# Shaping a minibinder for a recombinase surface

How does a small protein hold a surface that is both charged and greasy? At this site on a recombinase, arginines and lysines lie close to exposed phenylalanines and leucines. A binder has to cover the nonpolar groups without stranding the charged ones away from water and from a partner.

The target sequence, possibly a single domain of the protein, is: MPYYIKRKPKKKEKPFPLFDKAGVKIKKKPDLVAKLDKVFSRYIRLRDCMPNGYFRCISCGKIKPYEQADCGHFHSRRHMATRFDEDNAHAECKSCNRFSADHLIHYEKNLKSKIGQQRFDKLAWKAGQTKKWADFELIELTKYYKALGDKLSKEKGL

The starting binder, 78 residues long, is: QTVFDKMSPRNQELLLRAVRFYQKNGFSSSGSSPEEDSAYDKIEDFIEEADSSDSSSLISDEDLDKLEEMLDFLEAKQ

Computed backbone of the complex, before any changes:
């Protein structure tokens, strides 16, 4: 009677393969934040992508292919209260997000135009608040944004 | 399979240096300046991109030179 391997043991999907290669261990809370970051970023990039597979950069206003989109944050991700706020995150081209020293000046102007002054001011107030995310909140938001991203990915063919 | 896997050994070592620094320092939000916050955000973007299996994503040598500058800046603040 021949033997065969029925299936590999399930492997845990590593949230940061590079952290493993770098020889560092991520504690539970940072791991949950990073998992949410990934699905939230994908959702924002898909949300802001036009049906033709291009997006308009929130900072420079140029039309670029979806593949050049970052999830750009107006208030730094280090402000945890606004890290997962959809008004604080918009598609931004890699050139602006990563390499432009003054991209936030243009971002601010266009953000006010996009969400309006009232939501802009509320966002600024919110960014100054302390938020301690419970594990269950991060887990539930991860499920939520993964599902939204999967839906948009299918709809837009991306 | 990842963007990291396609990098030269020199650039891979720079990325691992960034990962080690970020794990030690990047998950604390207290006491940083706006310039430090910006550098941490950009380093995190590089790490996320390098972890990507998206074959259309590339990180250029120029991008990695800027990453090195940001790491040098943040390390000087330690």
């Amino acid at each position: 009677m021949p033997y065969y391997i029925k299936r590999k043991p399930k492997k845990k999907e590593k949230p940061f393969p590079l952290f493993d290669k770098a020889g560092v261990k991520i504690k539970k809370k940072p791991d949950l934040v990073a998992k949410l970051d990934k699905v939230f970023s994908r959702y924002i990039r898909l949300r802001d992508c036009m049906p033709n597979g291009y997006f308009r950069c929130i900072s420079c206003g140029k039309i670029k292919p979806y593949e050049q989109a970052d999830c750009g944050h107006f208030h730094s991700r280090r402000h945890m209260a606004t890290r997962f706020d959809e008004d604080n995150a918009h598609a931004e081209c890699k050139s602006c997000n990563r390499f432009s020293a003054d991209h936030l000046i243009h971002y601010e102007k266009n953000l006010k135009s996009k969400i309006g002054q009232q939501r802009f001011d509320k966002l600024a107030w919110k960014a100054g608040q302390t938020k301690k995310w419970a594990d269950f909140e991060l887990i539930e938001l991860t499920k939520y944004y993964k599902a939204l991203g999967d839906k948009l990915s299918k709809e837009k063919g991306l | 399979q990842t963007v990291f896997d396609k990098m030269s050994p020199r650039n891979q070592e720079l990325l691992l240096r960034a990962v080690r620094f970020y794990q030690k320092n990047g998950f604390s939000s207290s006491g940083s300046s706006p310039e430090e916050d910006s550098a941490y955000d950009k380093i995190e973007d590089f790490i996320e991109e390098a972890d990507s299996s998206d074959s259309s994503s590339l990180i250029s040598d120029e991008d990695l030179d800027k990453l090195e500058e940001m790491l040098d800046f943040l390390e000087a603040k330690q």

Every structure and binding outcome here is a computer prediction, not a measurement.

The binder's first helix lies against target L18, F19 and A22, while its second runs past target S76, R77 and R78 toward F99. Each design is made from, and compared with, the best one so far, which we call the parent.

## 1. Y40Q in the second helix

Binder Y40 packs against target R78. Suppose it becomes glutamine: is binding predicted to drop?

Yes, sharply, and the starting design remains the parent. The variant cannot be placed on the target with confidence, so we have no new contacts to inspect. An aromatic ring offers arginine a broad face to lie against, which a flexible amide probably cannot replace.

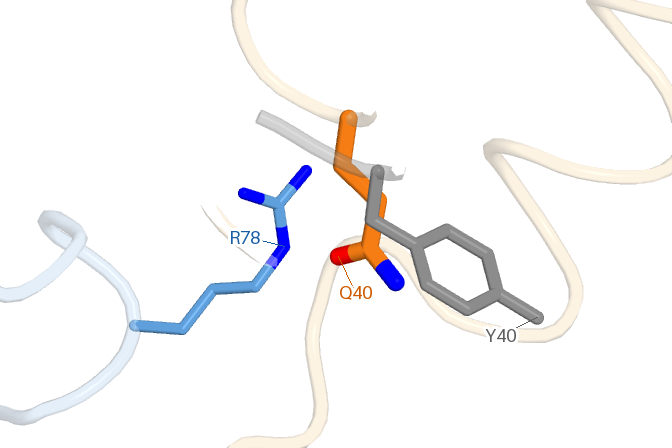
Y40Q beside target R78, with the old side chain in gray, the new one in orange and target residues in blue. In every panel, a dashed line is a polar contact in that particular model; the text counts only contacts that most of the models share.

## 2. F27I in the loop after the first helix

Binder F27 rests on target P30. Is isoleucine tolerated here without loss of affinity?

No, predicted affinity falls, and F27 stays. Again no reliable binding position emerges. Both residues are hydrophobic, so the loop may depend on the reach or flatness of the ring.

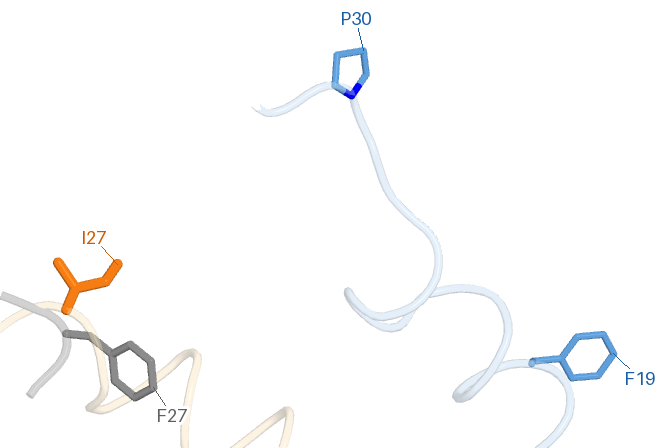
F27I with target F19 and P30.

## 3. Q23A in the first helix

Binder Q23 touches target F19, V24 and I26 and hydrogen bonds to the backbone of K25. Is cutting it back to alanine bad news for binding?

No, the prediction is good news, and Q23A joins the parent. Alanine packs against target V24 and gives up the hydrogen bond. A small, helix-favoring residue may suit this largely nonpolar patch better than a long polar one.

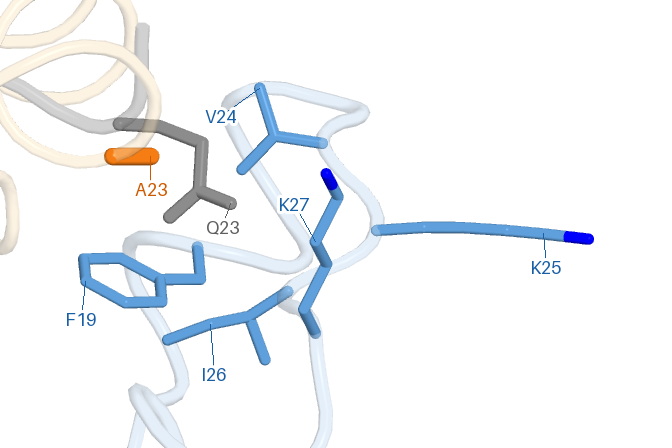
Q23A with target F19, V24, K25, I26 and K27.

## 4. V19A in the first helix

One turn away, binder V19 packs against target L18, F19 and A22. Is binding preserved in the V19A variant?

It is predicted to improve, so we keep the mutation. Alanine still reaches target L18 and F19. Binder L15, F27 and E44 gain packing on target L18, F19 and F16, respectively, while binder R20 and K42 lose hydrogen bonds to the target backbone. The smaller side chain seems to let the binder settle differently, bringing other residues into play.

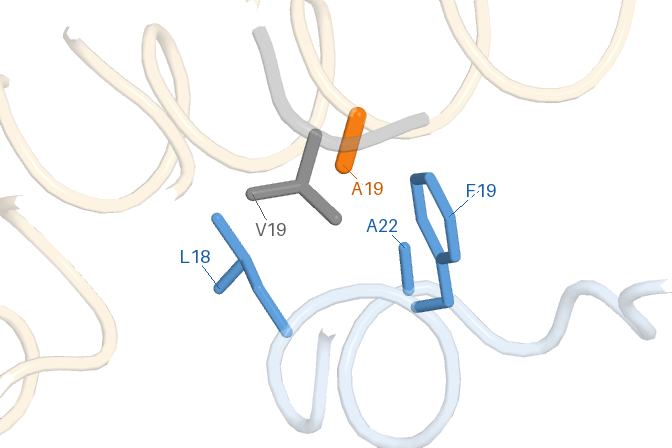
V19A with target L18, F19 and A22.

## 5. S38D in the second helix

Binder S38 makes no consistent contact with the target. Does aspartate here weaken or strengthen the association?

It strengthens the modelled association and is carried forward. D38 hydrogen bonds to target H103 and packs against L104. Binder K42 also gains hydrogen bonds to target H103 and the S100 backbone. The carboxylate probably helps by extending a polar network from a previously idle position.

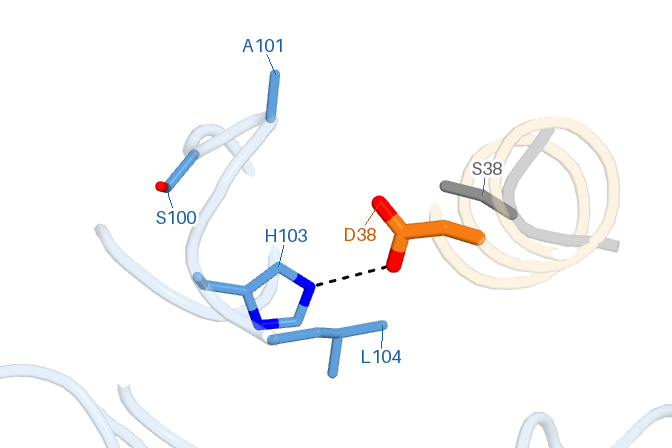
S38D with target S100, A101, H103 and L104.

## 6. S29I in the loop after the first helix

Binder S29 lies against target R78 and hydrogen bonds to its backbone. Does binding rise after S29I?

No, predicted binding stays about flat, and the parent keeps serine. Isoleucine only grazes target R78, while binder K42 regains a hydrogen bond to the target N97 backbone. Either the serine's bond is worth little or the changes offset each other.

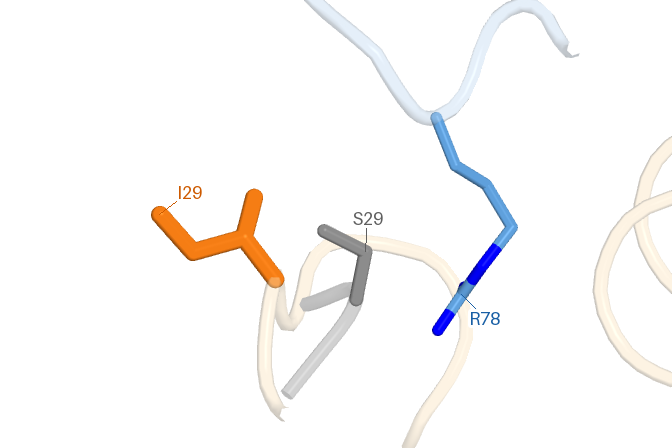
S29I beside target R78.

## 7. F46D in the second helix

Binder F46 packs against target F99. If we introduce aspartate, is binding predicted to drop?

Yes, by a large margin, and the mutation is discarded. The model finds no convincing arrangement for the complex. A carboxylate is costly to pull out of water, and the nonpolar ring of target F99 probably offers nothing in return.

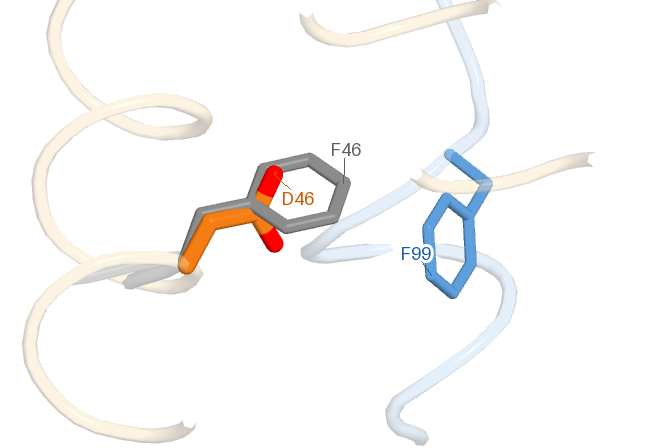
F46D, laid onto the parent's pose, beside target F99.

## 8. F46V in the second helix

Return to binder F46 and its contact with target F99. Is valine tolerated without loss of affinity?

Yes, and predicted affinity even improves, so F46V enters the parent. Valine packs against target R98 as well as F99, and binder K42 engages target N97, although some packing around target L18, F19 and I26 is lost. The position appears to need nonpolar character but no ring, and a more compact side chain may fit more easily.

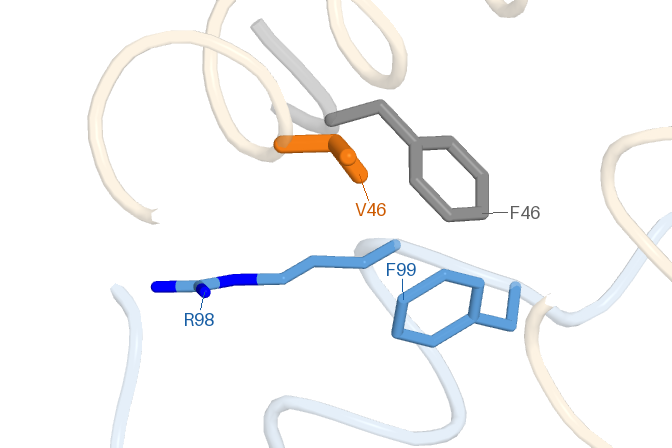
F46V with target R98 and F99.

## 9. R20I, P34R and E49Q across two helices

In the first helix, binder R20 touches target V24. In the second, binder P34 has no lasting target contact, and E49 forms a salt bridge with target R98. Is making R20I, P34R and E49Q together bad news?

No, binding is predicted to improve, and all three are kept. I20 packs against target A22 and V24. R34 reaches target F74 and L104 and forms a salt bridge with E108. Q49 trades the salt bridge to target R98 for a hydrogen bond and packing. These gains plausibly outweigh contacts lost by binder N25 and F27, but we cannot credit any one mutation.

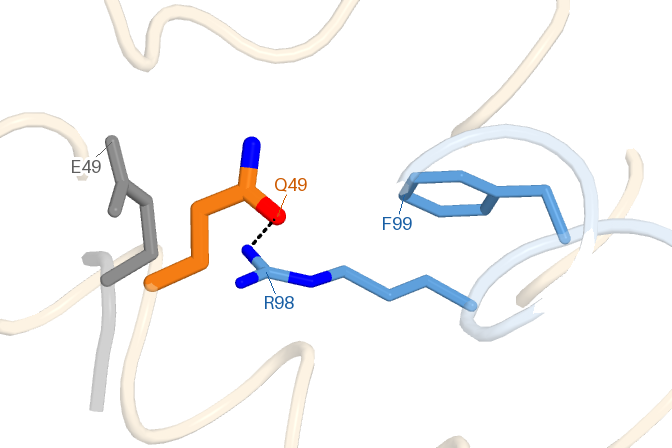
E49Q with target R98 and F99.

## 10. S32T in the loop before the second helix

Binder S32 only brushes target R78 in this parent. Is binding preserved with threonine?

Yes, it is predicted to be essentially preserved, and the parent is unchanged. Threonine makes the same marginal contact, so its extra methyl group apparently finds nothing useful to cover.

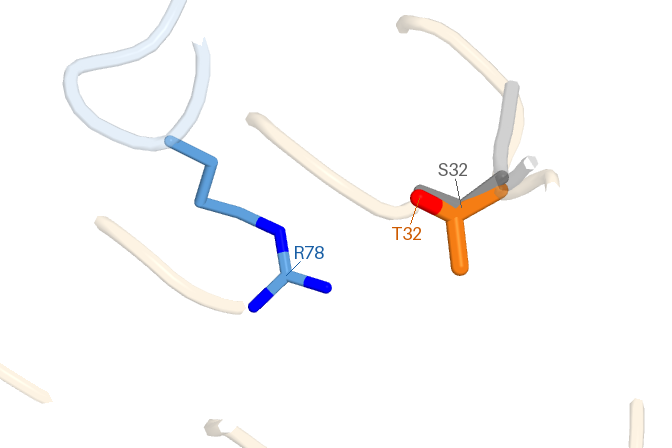
S32T beside target R78.

## 11. V46I in the second helix

Binder V46 sits against target F99. Does the slightly larger isoleucine weaken or strengthen the association?

Neither, according to the prediction, so valine stays. Isoleucine packs against the same ring, suggesting that either branched aliphatic residue supplies the nonpolar surface needed.

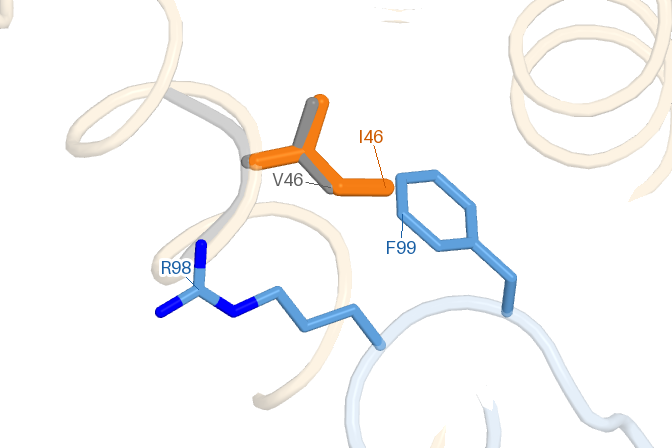
V46I with target R98 and F99.

## 12. D37Y in the second helix

Binder D37 packs against target S76 and R78, forms a salt bridge with R78 and hydrogen bonds to H79. Does binding rise after D37Y?

No, predicted binding falls steeply, and aspartate is retained. The variant has no trustworthy docked structure. Tyrosine removes the negative charge and adds a bulky ring to a closely fitted polar site, and either change could be responsible.

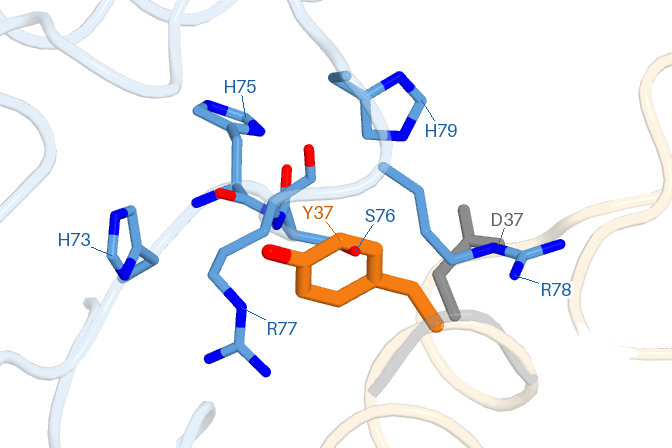
D37Y, laid onto the parent's pose, with target H73, H75, S76, R77, R78 and H79.

## 13. E44H in the second helix

Binder E44 forms salt bridges with target K29 and R77. Assume histidine takes its place: is binding predicted to drop?

No, it is predicted to stay about level, and the parent keeps glutamate. Histidine loses the salt bridges and packs against target F16. Those ion pairs therefore seem dispensable, at least when a polar ring replaces them.

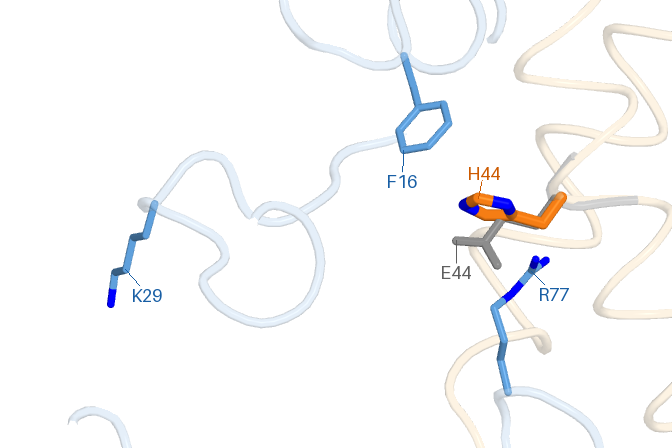
E44H with target F16, K29 and R77.

## 14. M70I in the third helix

Binder M70 makes only glancing contact with target R98. Is isoleucine tolerated?

Yes, with predicted affinity about the same, and the mutation is not adopted. Isoleucine skims target R98 and F99, probably too lightly to matter.

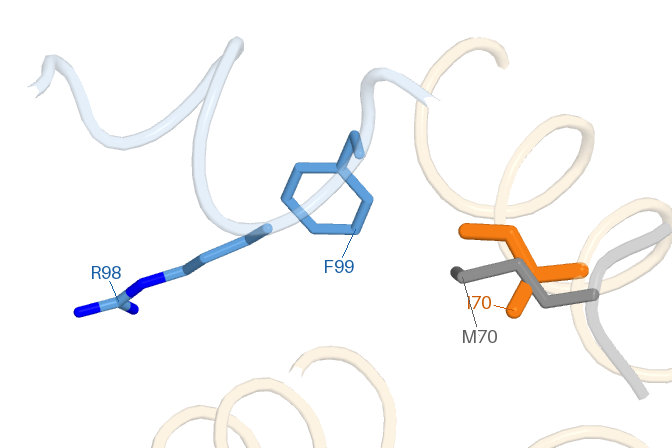
M70I with target R98 and F99.

## 15. I59W in the loop before the third helix

Binder I59 packs against target F99. Is enlarging it to tryptophan bad news?

Yes, predicted binding is far worse, so isoleucine stays. Tryptophan still touches target F99, and binder F27 gains packing on target K29 and P30. However, binder S28 loses its backbone hydrogen bond to target R78, and binder D45 its packing on target R98. The large ring may push the binder out of position, though these changes hardly explain so large a loss.

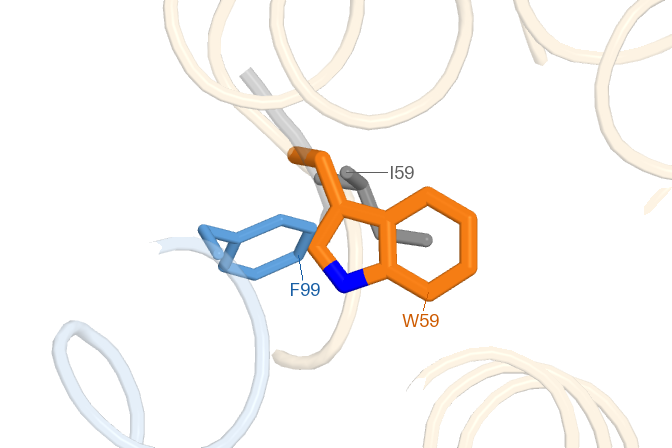
I59W beside target F99.

## 16. E44L in the second helix

Consider again binder E44, paired with target K29 and R77. Is binding preserved with leucine?

No, it is predicted to be greatly reduced, and glutamate remains. Leucine loses the salt bridges and packs against target F16, just as histidine did, so those changes alone cannot explain the result. Despite some gains elsewhere, binder D38 loses packing on target H103, and binder K42 on target N97 and S100. Perhaps this charged neighborhood needs a side chain that can hydrogen bond, as glutamate and histidine both can.

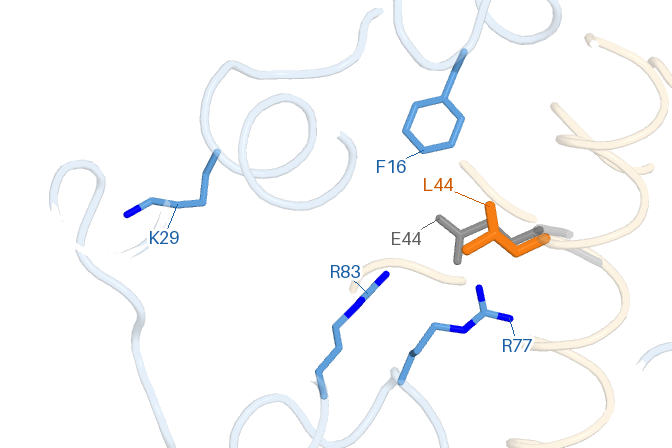
E44L with target F16, K29, R77 and R83.

## What this target asks of a binder

The best design is number 9, which carries V19A, R20I, Q23A, P34R, S38D, F46V and E49Q. It is predicted to bind far better than the start, with a confidently modelled interface.

Its sequence is: QTVFDKMSPRNQELLLRAAIFYAKNGFSSSGSSREEDDAYDKIEDVIEQADSSDSSSLISDEDLDKLEEMLDFLEAKQ

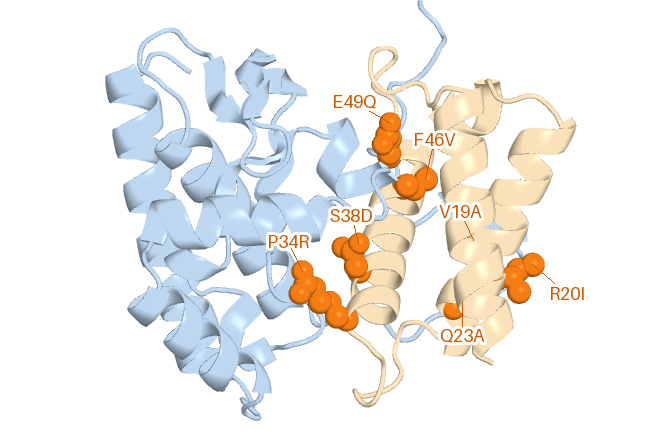
The final complex, with the target in pale blue, the binder in pale orange and side chains that differ from the start as orange spheres.

Around target S76 to H79, the predictions favor a small acid at binder position 37 and an aromatic ring at 40. Binder D41 and D45 also engage target R77, though neither was varied. At binder position 44, glutamate and histidine both serve. Nearby, binder D38 and K42 hydrogen bond to target H103, and binder R34 reaches target E108, although its individual worth is untested.

On the nonpolar patches, the predictions favor modest size. Alanines at binder positions 19 and 23 suit the surface around target L18, F19 and V24. Target F99 is well served by valine or isoleucine at binder position 46 and isoleucine at 59. In the binder's loop, however, F27 fares better than isoleucine.

The mutations tried at binder positions 29, 32 and 70 make little predicted difference. What the predictions warn against is removing the ring at binder position 27 or 40, or placing tyrosine at 37, leucine at 44, aspartate at 46 or tryptophan at 59.